Nanobody variants against a bacterial metal-sensitive transcriptional regulator

The target is a metal-sensitive transcriptional regulator from bacteria: MNKNICHPEKIVSQLHRIEGQVRAVEKMYNEKRDVEDIIRVVMAARASLDSVTRLLVDDKVSGCYDKSKVVKKKELLKLIDVFFNIT

The starting nanobody, numbered sequentially rather than by an antibody scheme, is: EVQLVESGGGLVQPGGSLTLSCAASGFTVSDASFAWYRQAPGKKRELVAGIHENDDKAYADSVKGRFTISRDNAKNSVYLQMNSLRAEDTAVYYCAANRPSPSTGRLITYWGQGTLVTVSS

Predicted structure:
């Protein structure tokens, strides 16, 4: 439920988590860990990036990156189109 | 299982109105962003209208003022009210939803089957 809340701390926290996940993949690869286990961490990192993407979209829609109270309609339509096509 | 089922398409005269419905199952419409897309024969699919989880809405310039997207949480459905229809609105209209997959956390876009709108004399 949107209440015109912005999520800068949550976005940064997720980016930090993603950094750790990527470093874990490299470490597991260098340690010759089972490929299935490495892939599972890769998939978790992808989900974390999707979470950041959703938070960025939510914040843009909420006006967090614009000084005006209203997101420009052209920018919003383009953002929506990109969002639905990145599946 | 996530499903989107469009309905309400049909044949209508220019200047007429239609209401398209998109019934969602397998998730709650308040948890997703929705869009209506349309595709006319020989043309690429184009975004017509979108609605964010917070109810912010956006429309393509070609339909602005004539079409209205809305959400009804009680009926777990999304609607496209189309007024002042023109021949160039003839297309298959698709409902799309974007939400995180509960099993993987990946953002997934789900598409309905489409409903045909024909605007003709």
């Amino acid at each position: 439920m949107n209440k015109n809340i912005c999520h800068p701390e949550k976005i940064v926290s997720q980016l930090h988590r993603i950094e750790g996940q990527v470093r874990a993949v490299e470490k597991m690869y260098n340690e010759k860990r089972d490929v299935e286990d490495i892939i599972r961490v890769v998939m978790a990192a992808r989900a974390s990036l999707d979470s950041v993407t959703r938070l960025l979209v939510d914040d843009k829609v909420s006006g967090c990156y614009d000084k005006s109270k209203v997101v420009k309609k052209k920018e919003l339509l383009k953002l929506i189109d990109v969002f639905f096509n990145i599946t | 299982e996530v499903q989107l089922v469009e309905s309400g398409g049909g044949l209508v005269q220019p200047g007429g109105s239609l209401t398209l419905s998109c019934a969602a199952s397998g998730f709650t419409v308040s948890d997703a962003s929705f869009a209506w897309y349309r595709q006319a024969p020989g043309k690429k699919r184009e975004l017509v209208a979108g609605i964010h989880e917070n109810d912010d809405k956006a429309y393509a310039d070609s339909v602005k003022g004539r079409f209205t997207i809305s959400r009804d949480n009680a009926k777990n459905s999304v609607y496209l009210q189309m007024n002042s229809l023109r021949a160039e609105d003839t297309a298959v209209y698709y409902c799309a939803a974007n939400r995180p997959s509960p099993s993987t956390g990946r953002l997934i876009t789900y598409w309905g089957q489409g409903t045909l709108v024909t605007v003709s004399s």

All structures and outcomes here come from computational predictions of the interface, and none has been confirmed by experiment.

1. What does A96I do in the binder's CDR3, where alanine rests against target F84? The mutation is predicted to be harmful, and the starting design remains the parent sequence. No reliable complex emerges, possibly because a branched isoleucine needs more room than the phenyl ring leaves.

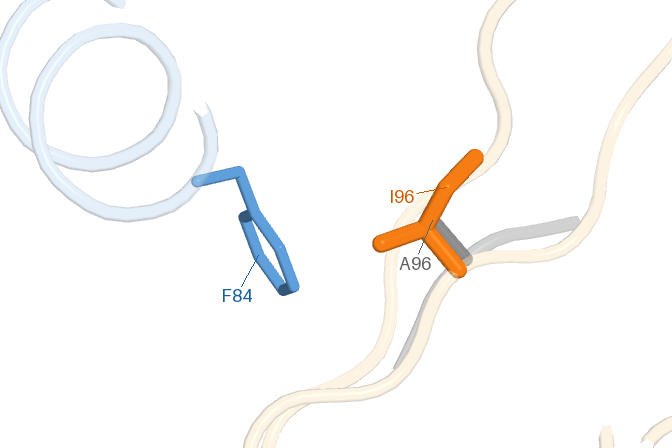
Binder mutation A96I beside target F84, with the old side chain in gray, the new one in orange and the target in blue. Throughout, dashed lines are the polar contacts of just the one model drawn; the text goes by what most predictions agree on, which may be fewer bonds.

2. How does E53R+D56E fare in CDR2? Binder E53 forms a salt bridge with target R54 but lies near the acidic D58, while binder D56 touches target V61. The design is far superior by the score and becomes the parent sequence. R53 now pairs with target D58 and lies against R54 despite their shared charge. The longer E56 keeps V61 and reaches target K73 for a salt bridge, and binder H52 picks up target V57. Better charge pairing is a likely reason, though neither mutation can be credited alone.

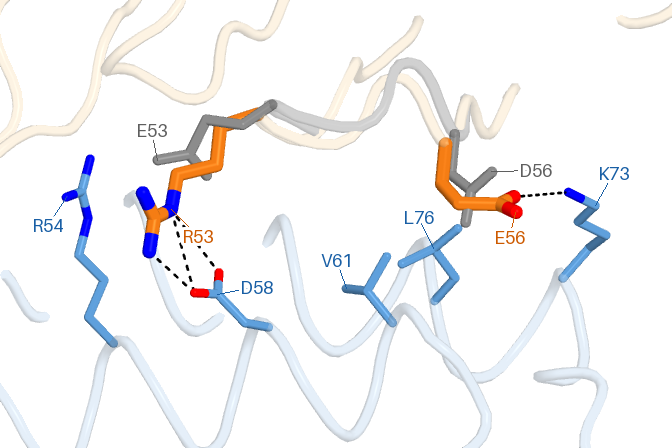
E53R+D56E with target R54, D58, V61, K73 and L76.

3. What follows from N54Y, at a CDR2 asparagine that hydrogen-bonds to target S62? This is predicted to be helpful and is carried forward. The tyrosine lies against target K3, D58 and V61 and hydrogen-bonds to D58, while binder H52 lets go of V57. The ring probably covers more of the target than asparagine can, without giving up the ability to make a polar bond.

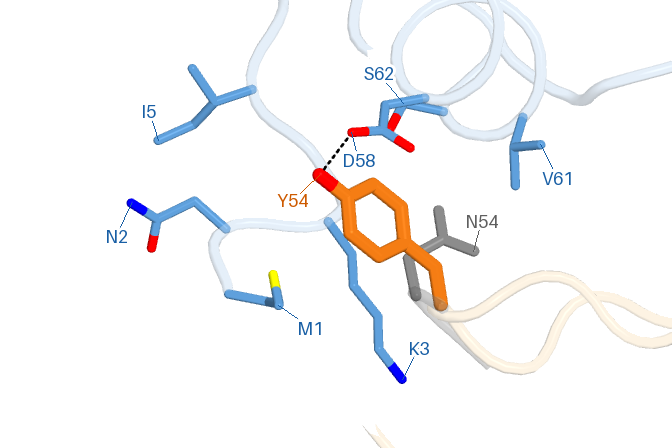
N54Y among target residues including K3, D58, V61 and S62.

4. Binder N98 in CDR3 touches target F83 and F84 and hydrogen-bonds to T87, so what does N98K change? It is predicted to be advantageous and joins the parent sequence. Lysine keeps both phenylalanines and hydrogen-bonds to the backbone of target F83 and I86. Binder R106 gains a bond to the T87 backbone, as binder L107 and T109 lose their contacts with T87. Lysine seems to suit this spot because its carbon chain can run along the rings while its amine reaches backbone carbonyls at the helix end.

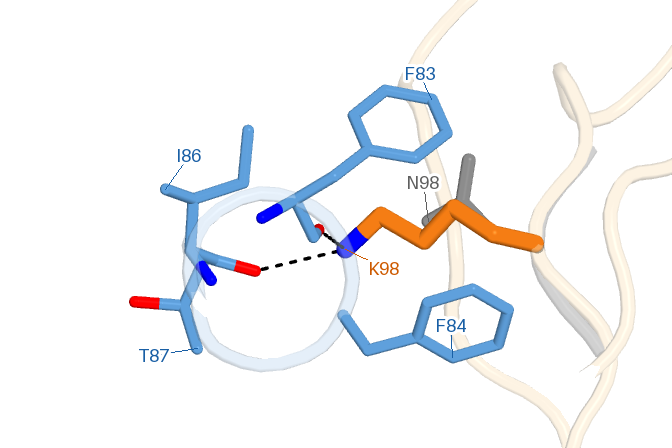
N98K with target F83, F84, I86 and T87.

5. Does Y59L matter, at a CDR2 tyrosine that only grazes target L77? The swap is predicted to be harmless but brings no gain, and Y59 stays. Leucine makes the same faint contact, which suggests that this position contributes little to the interface.

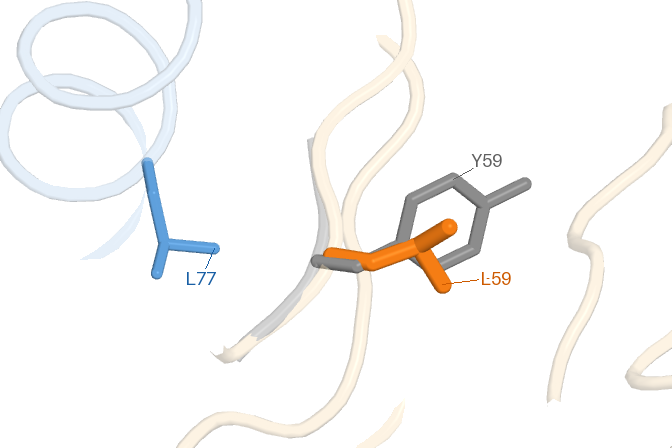
Y59L near target L77.

6. What about K98F+L107I in CDR3? Binder K98 touches target F83 and F84 and bonds to the backbone of F83 and I86. Binder L107 nestles against target D50, T53, R54 and F83, with its own backbone bonded to D50. The pair is predicted to be severely damaging and is dropped. The complex cannot be modelled with confidence. Phenylalanine lacks lysine's amine and isoleucine branches closer to the backbone than leucine, so either or both could be responsible.

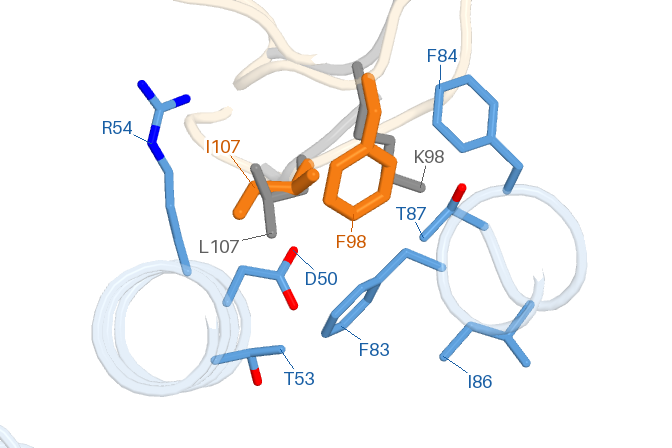
K98F+L107I with target residues including D50, T53, R54, F83 and F84.

7. How does A35E turn out, where a CDR1 alanine sits against target F84? By the score it is far inferior to the parent sequence, and no dependable placement of the binder is found. Burying a charge beside an aromatic ring is probably costly, and the longer side chain may add crowding.

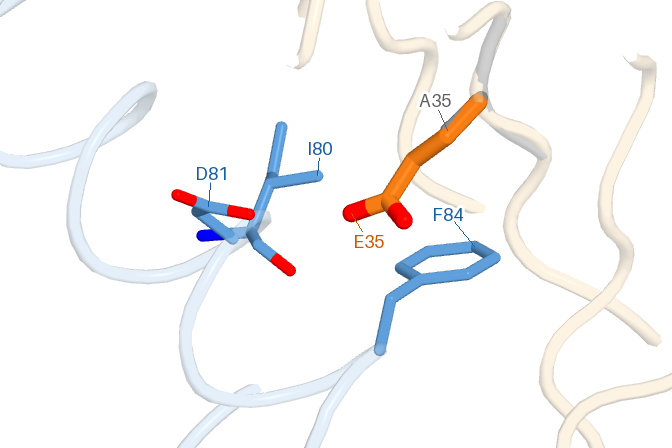
A35E laid onto the parent sequence's pose, with target I80, D81 and F84.

8. What is the effect of H52L+T109V? In CDR2, H52 touches target D58 and V61 and hydrogen-bonds to D58. In CDR3, T109 touches target F84 and bonds to its backbone. The design is predicted to be harmful and is not kept. L52 meets target V57, V61 and I80, and V109 stays on F84, but neither side chain can hydrogen-bond. Binder Y54 trades its K3 contact and D58 bond for target I5 and H7, and binder A58 loses target L76. The new nonpolar contacts may not repay the lost polar ones, though each mutation's share is unknown.

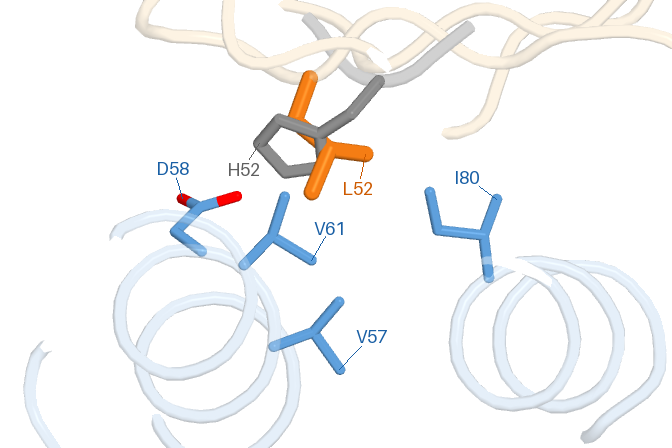
H52L with target V57, D58, V61 and I80.

9. Binder D31 in CDR1 hydrogen-bonds to target R54 through its backbone, so what happens with D31Q? The mutation is predicted to be tolerated, and the parent sequence stays as it is. Glutamine keeps the same backbone bond, suggesting that the negative charge is not needed here.

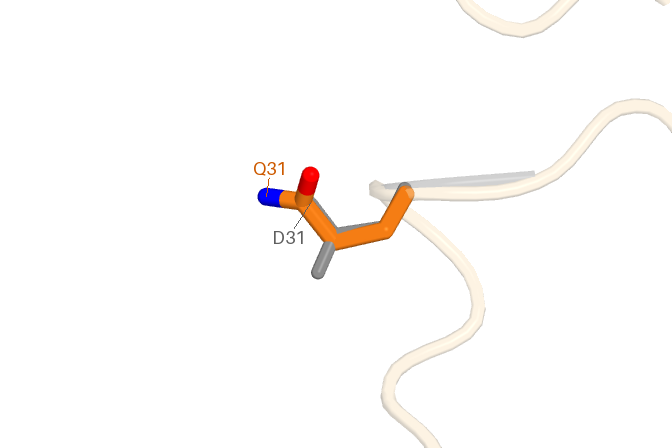
D31Q, with no target residue close enough to be drawn.

10. What comes of G50K+G105D, when G50 in CDR2 brushes target I80 and G105 in CDR3 brushes target A47 and D50? Together they are predicted to be very harmful, leaving no trustworthy model of the complex. Lysine may crowd the nonpolar I80, aspartate may be repelled by target D50, or either loop may need glycine's flexibility. Both glycines are retained.

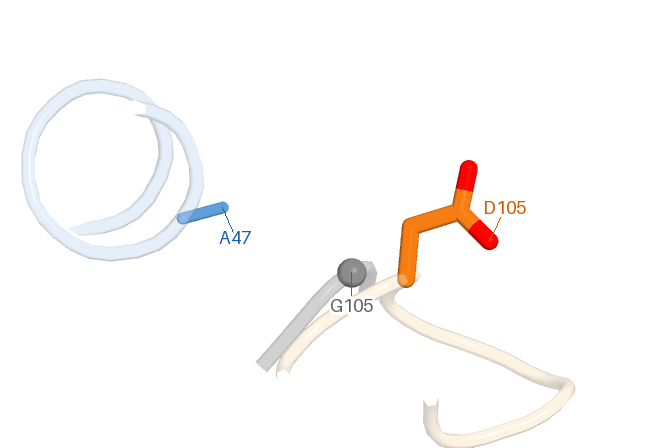
G105D overlaid on the parent sequence's pose, near target A47.

11. How does the binder respond to A58K, at a CDR2 alanine lying against target L76 and L77? This design is far inferior by the score, and its position on the target becomes uncertain. A long, charged side chain is probably a poor match for a close contact with leucines.

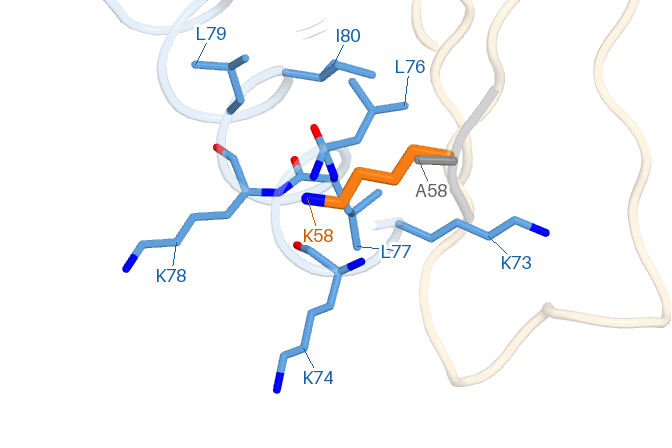
A58K placed on the parent sequence's pose, with target residues including K73, L76, L77 and I80.

12. What if A35K puts a positive charge at the CDR1 alanine that touches target F84? It is predicted to be highly damaging, and no convincing complex results. Since glutamate fares similarly, the trouble is likely to be length or buried charge of either sign.

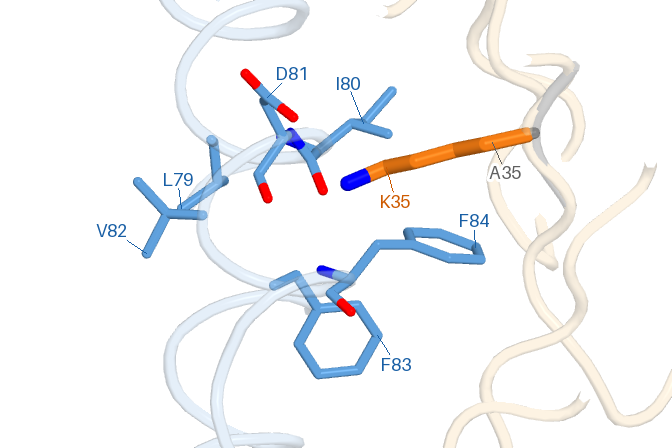
A35K laid onto the parent sequence's pose, with target L79 through F84.

13. What does D31Y do at the CDR1 position whose backbone bonds to target R54? The prediction is that it is very harmful, so D31 stays. Y31 loses that bond and only skims R54, and binder Y54 loses target K3. Because glutamine is tolerated, the bulky ring shifting the loop is a likelier cause than the missing charge.

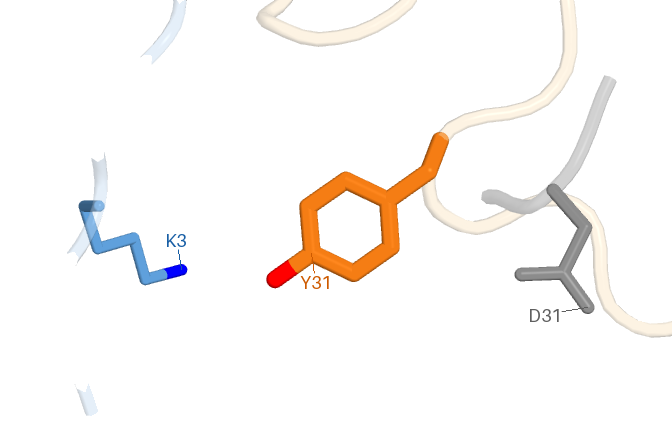
D31Y near target K3.

14. How does L107F compare, where the CDR3 leucine fits against target D50, T53, R54 and F83? It is far inferior by the score and is set aside. Phenylalanine keeps the backbone bond to D50 and the contacts with D50, R54 and F83, but loses T53, while binder R106 loses target A47. A flat ring may fit this site poorly, although such modest contact changes do not fully explain so large a drop.

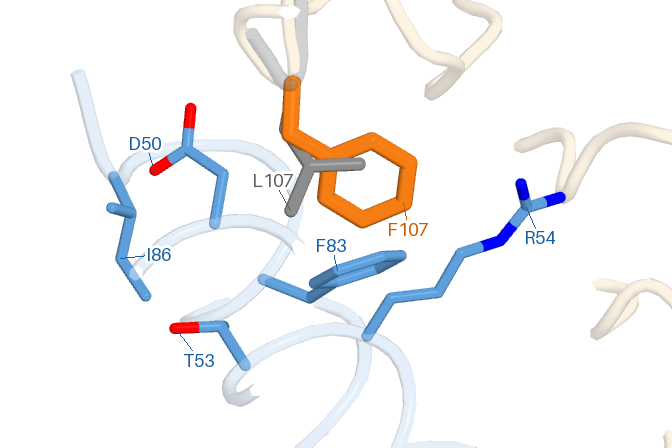
L107F with target D50, T53, R54, F83 and I86.

15. Does D55G make a difference, at a CDR2 residue with no consistent target contact? It is predicted to be harmless, about level with the parent sequence, and is not adopted. Glycine finds no steady partner either, so the interface appears not to depend on this side chain.

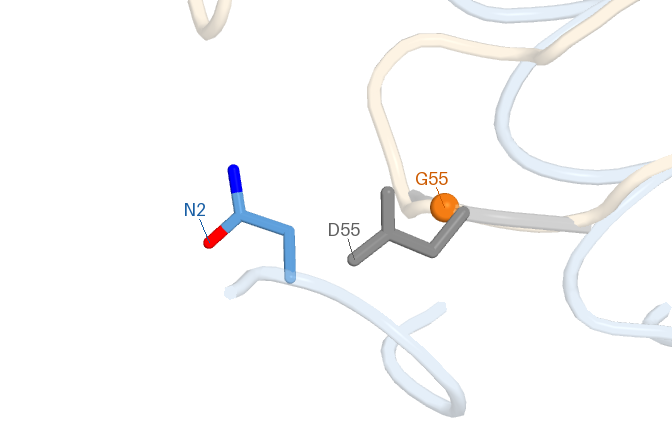
D55G near target N2.

16. What happens with H52V, replacing the CDR2 histidine that bonds to target D58 and touches D58 and V61? The design is inferior by the score, and histidine stays. Valine retains only V61. Binder Y54 again gives up K3 and its D58 bond for target I5 and H7, while binder E56 gains target S62 and binder R106 loses target A47. Both designs that remove H52 lose the same hydrogen bonds, which suggests that it anchors the polar contacts around D58.

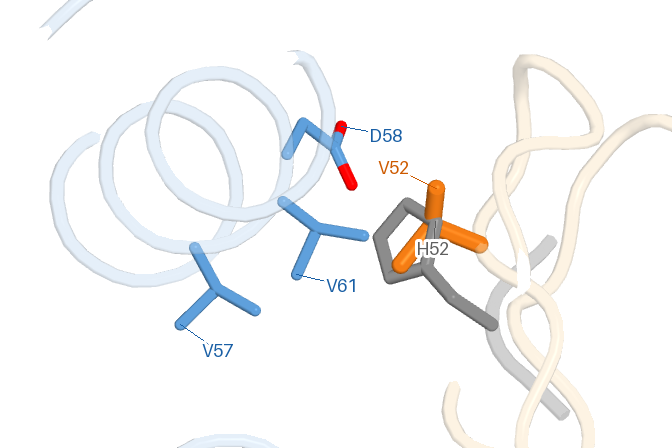
H52V with target V57, D58 and V61.

17. And A35V, at the CDR1 alanine next to target F84? Valine is predicted to be tolerated, with no advantage, so the parent sequence keeps alanine. V35 touches target F84 and I86. In the binder's framework, Y37 and L47 also reach I86 and R45 bonds to its backbone, but Y37 loses F84 and its hydrogen bonds to target D81 and N85. A small nonpolar residue seems to fit, with gains and losses roughly cancelling.

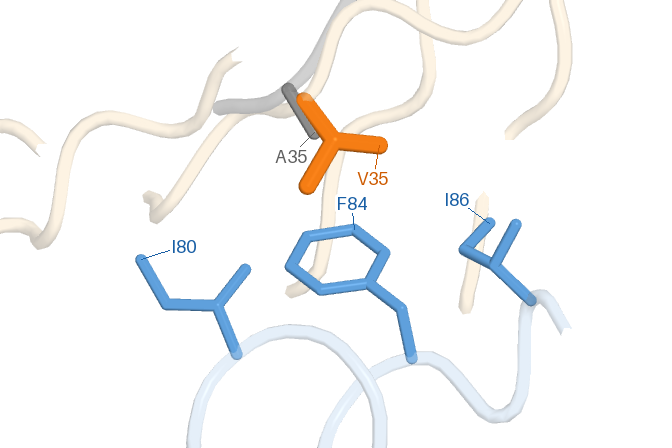
A35V with target I80, F84 and I86.

18. What results from S33Y, where a CDR1 serine lies against target F84? This mutation is predicted to be damaging and is left out. Tyrosine spreads over target R54, D58, F83 and F84 and hydrogen-bonds to R54 and D58. Meanwhile binder D31 loses its bond to R54, and binder Y54 its bond to D58. The ring may be taking partners from neighbours that serve them better.

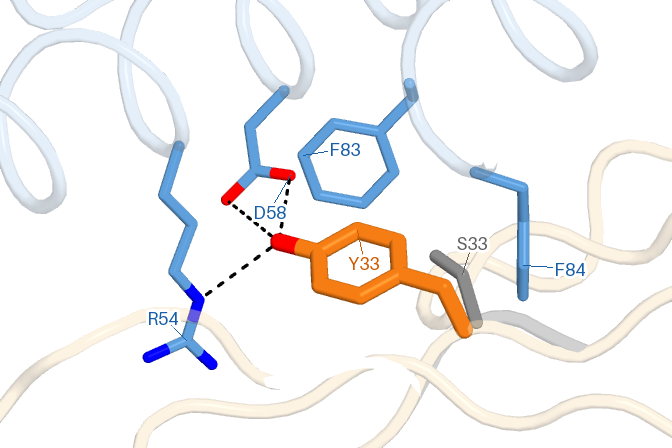
S33Y with target R54, D58, F83 and F84.

19. How does A96R+G105P do in CDR3, where A96 touches target F84 and G105 lightly meets target A47 and D50? It is far inferior by the score, with no reliable arrangement of the two proteins. Arginine may overfill the space beside F84, as isoleucine may, and proline could distort the loop, but their effects cannot be separated.

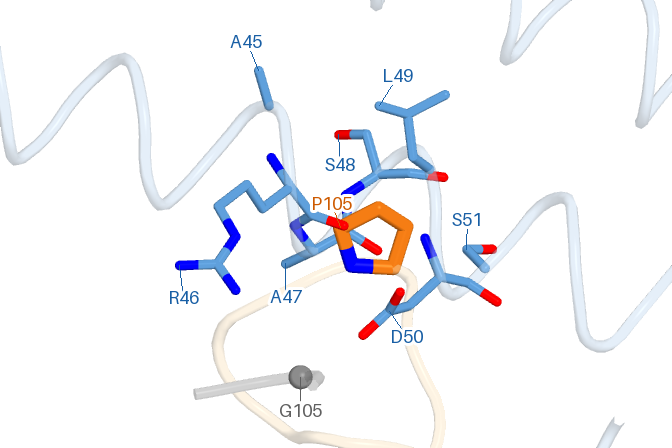
G105P overlaid on the parent sequence's pose, with target A45 through S51.

The best design overall carries E53R+N54Y+D56E+N98K, is far superior to the start by the score, and has a confidently predicted interface: EVQLVESGGGLVQPGGSLTLSCAASGFTVSDASFAWYRQAPGKKRELVAGIHRYDEKAYADSVKGRFTISRDNAKNSVYLQMNSLRAEDTAVYYCAAKRPSPSTGRLITYWGQGTLVTVSS

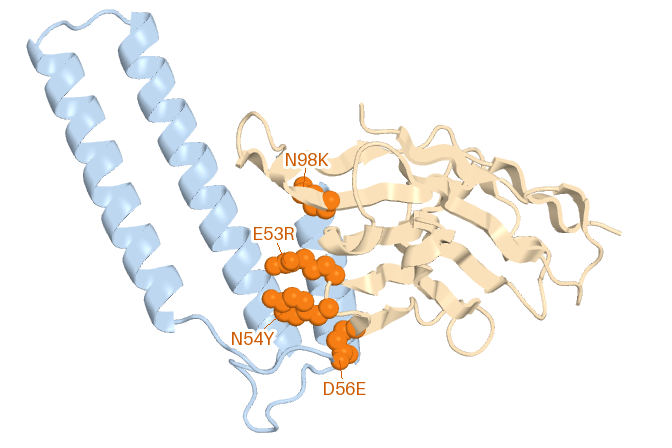
The whole final complex, with the target in pale blue, the binder in pale orange and the side chains that differ from the start as orange spheres.

What, then, does this target want from a binder? The predictions favor a close fit around target F84, with small residues at binder positions 33, 35 and 96 and with Y37 and T109 alongside. They favor lysine at 98, which touches F83 and F84 while bonding to the target backbone. Binder A58 and framework L47 cover the nonpolar patch of target L76, L77 and I80, and leucine is preferred at 107, against target T53 and F83.

Around target D58 and V61, the predictions favor CDR2 side chains that combine surface contact with polar bonds: histidine at 52, tyrosine at 54, and R53 together with E56. Binder positions 55 and 59 appear less demanding. The predictions argue against charge at 35, lysine at 58, larger residues at 96, aromatic rings at 31, 33 or 107, and aliphatic replacements for H52. They also favor keeping binder G50 and G105, though that evidence comes only from paired mutations.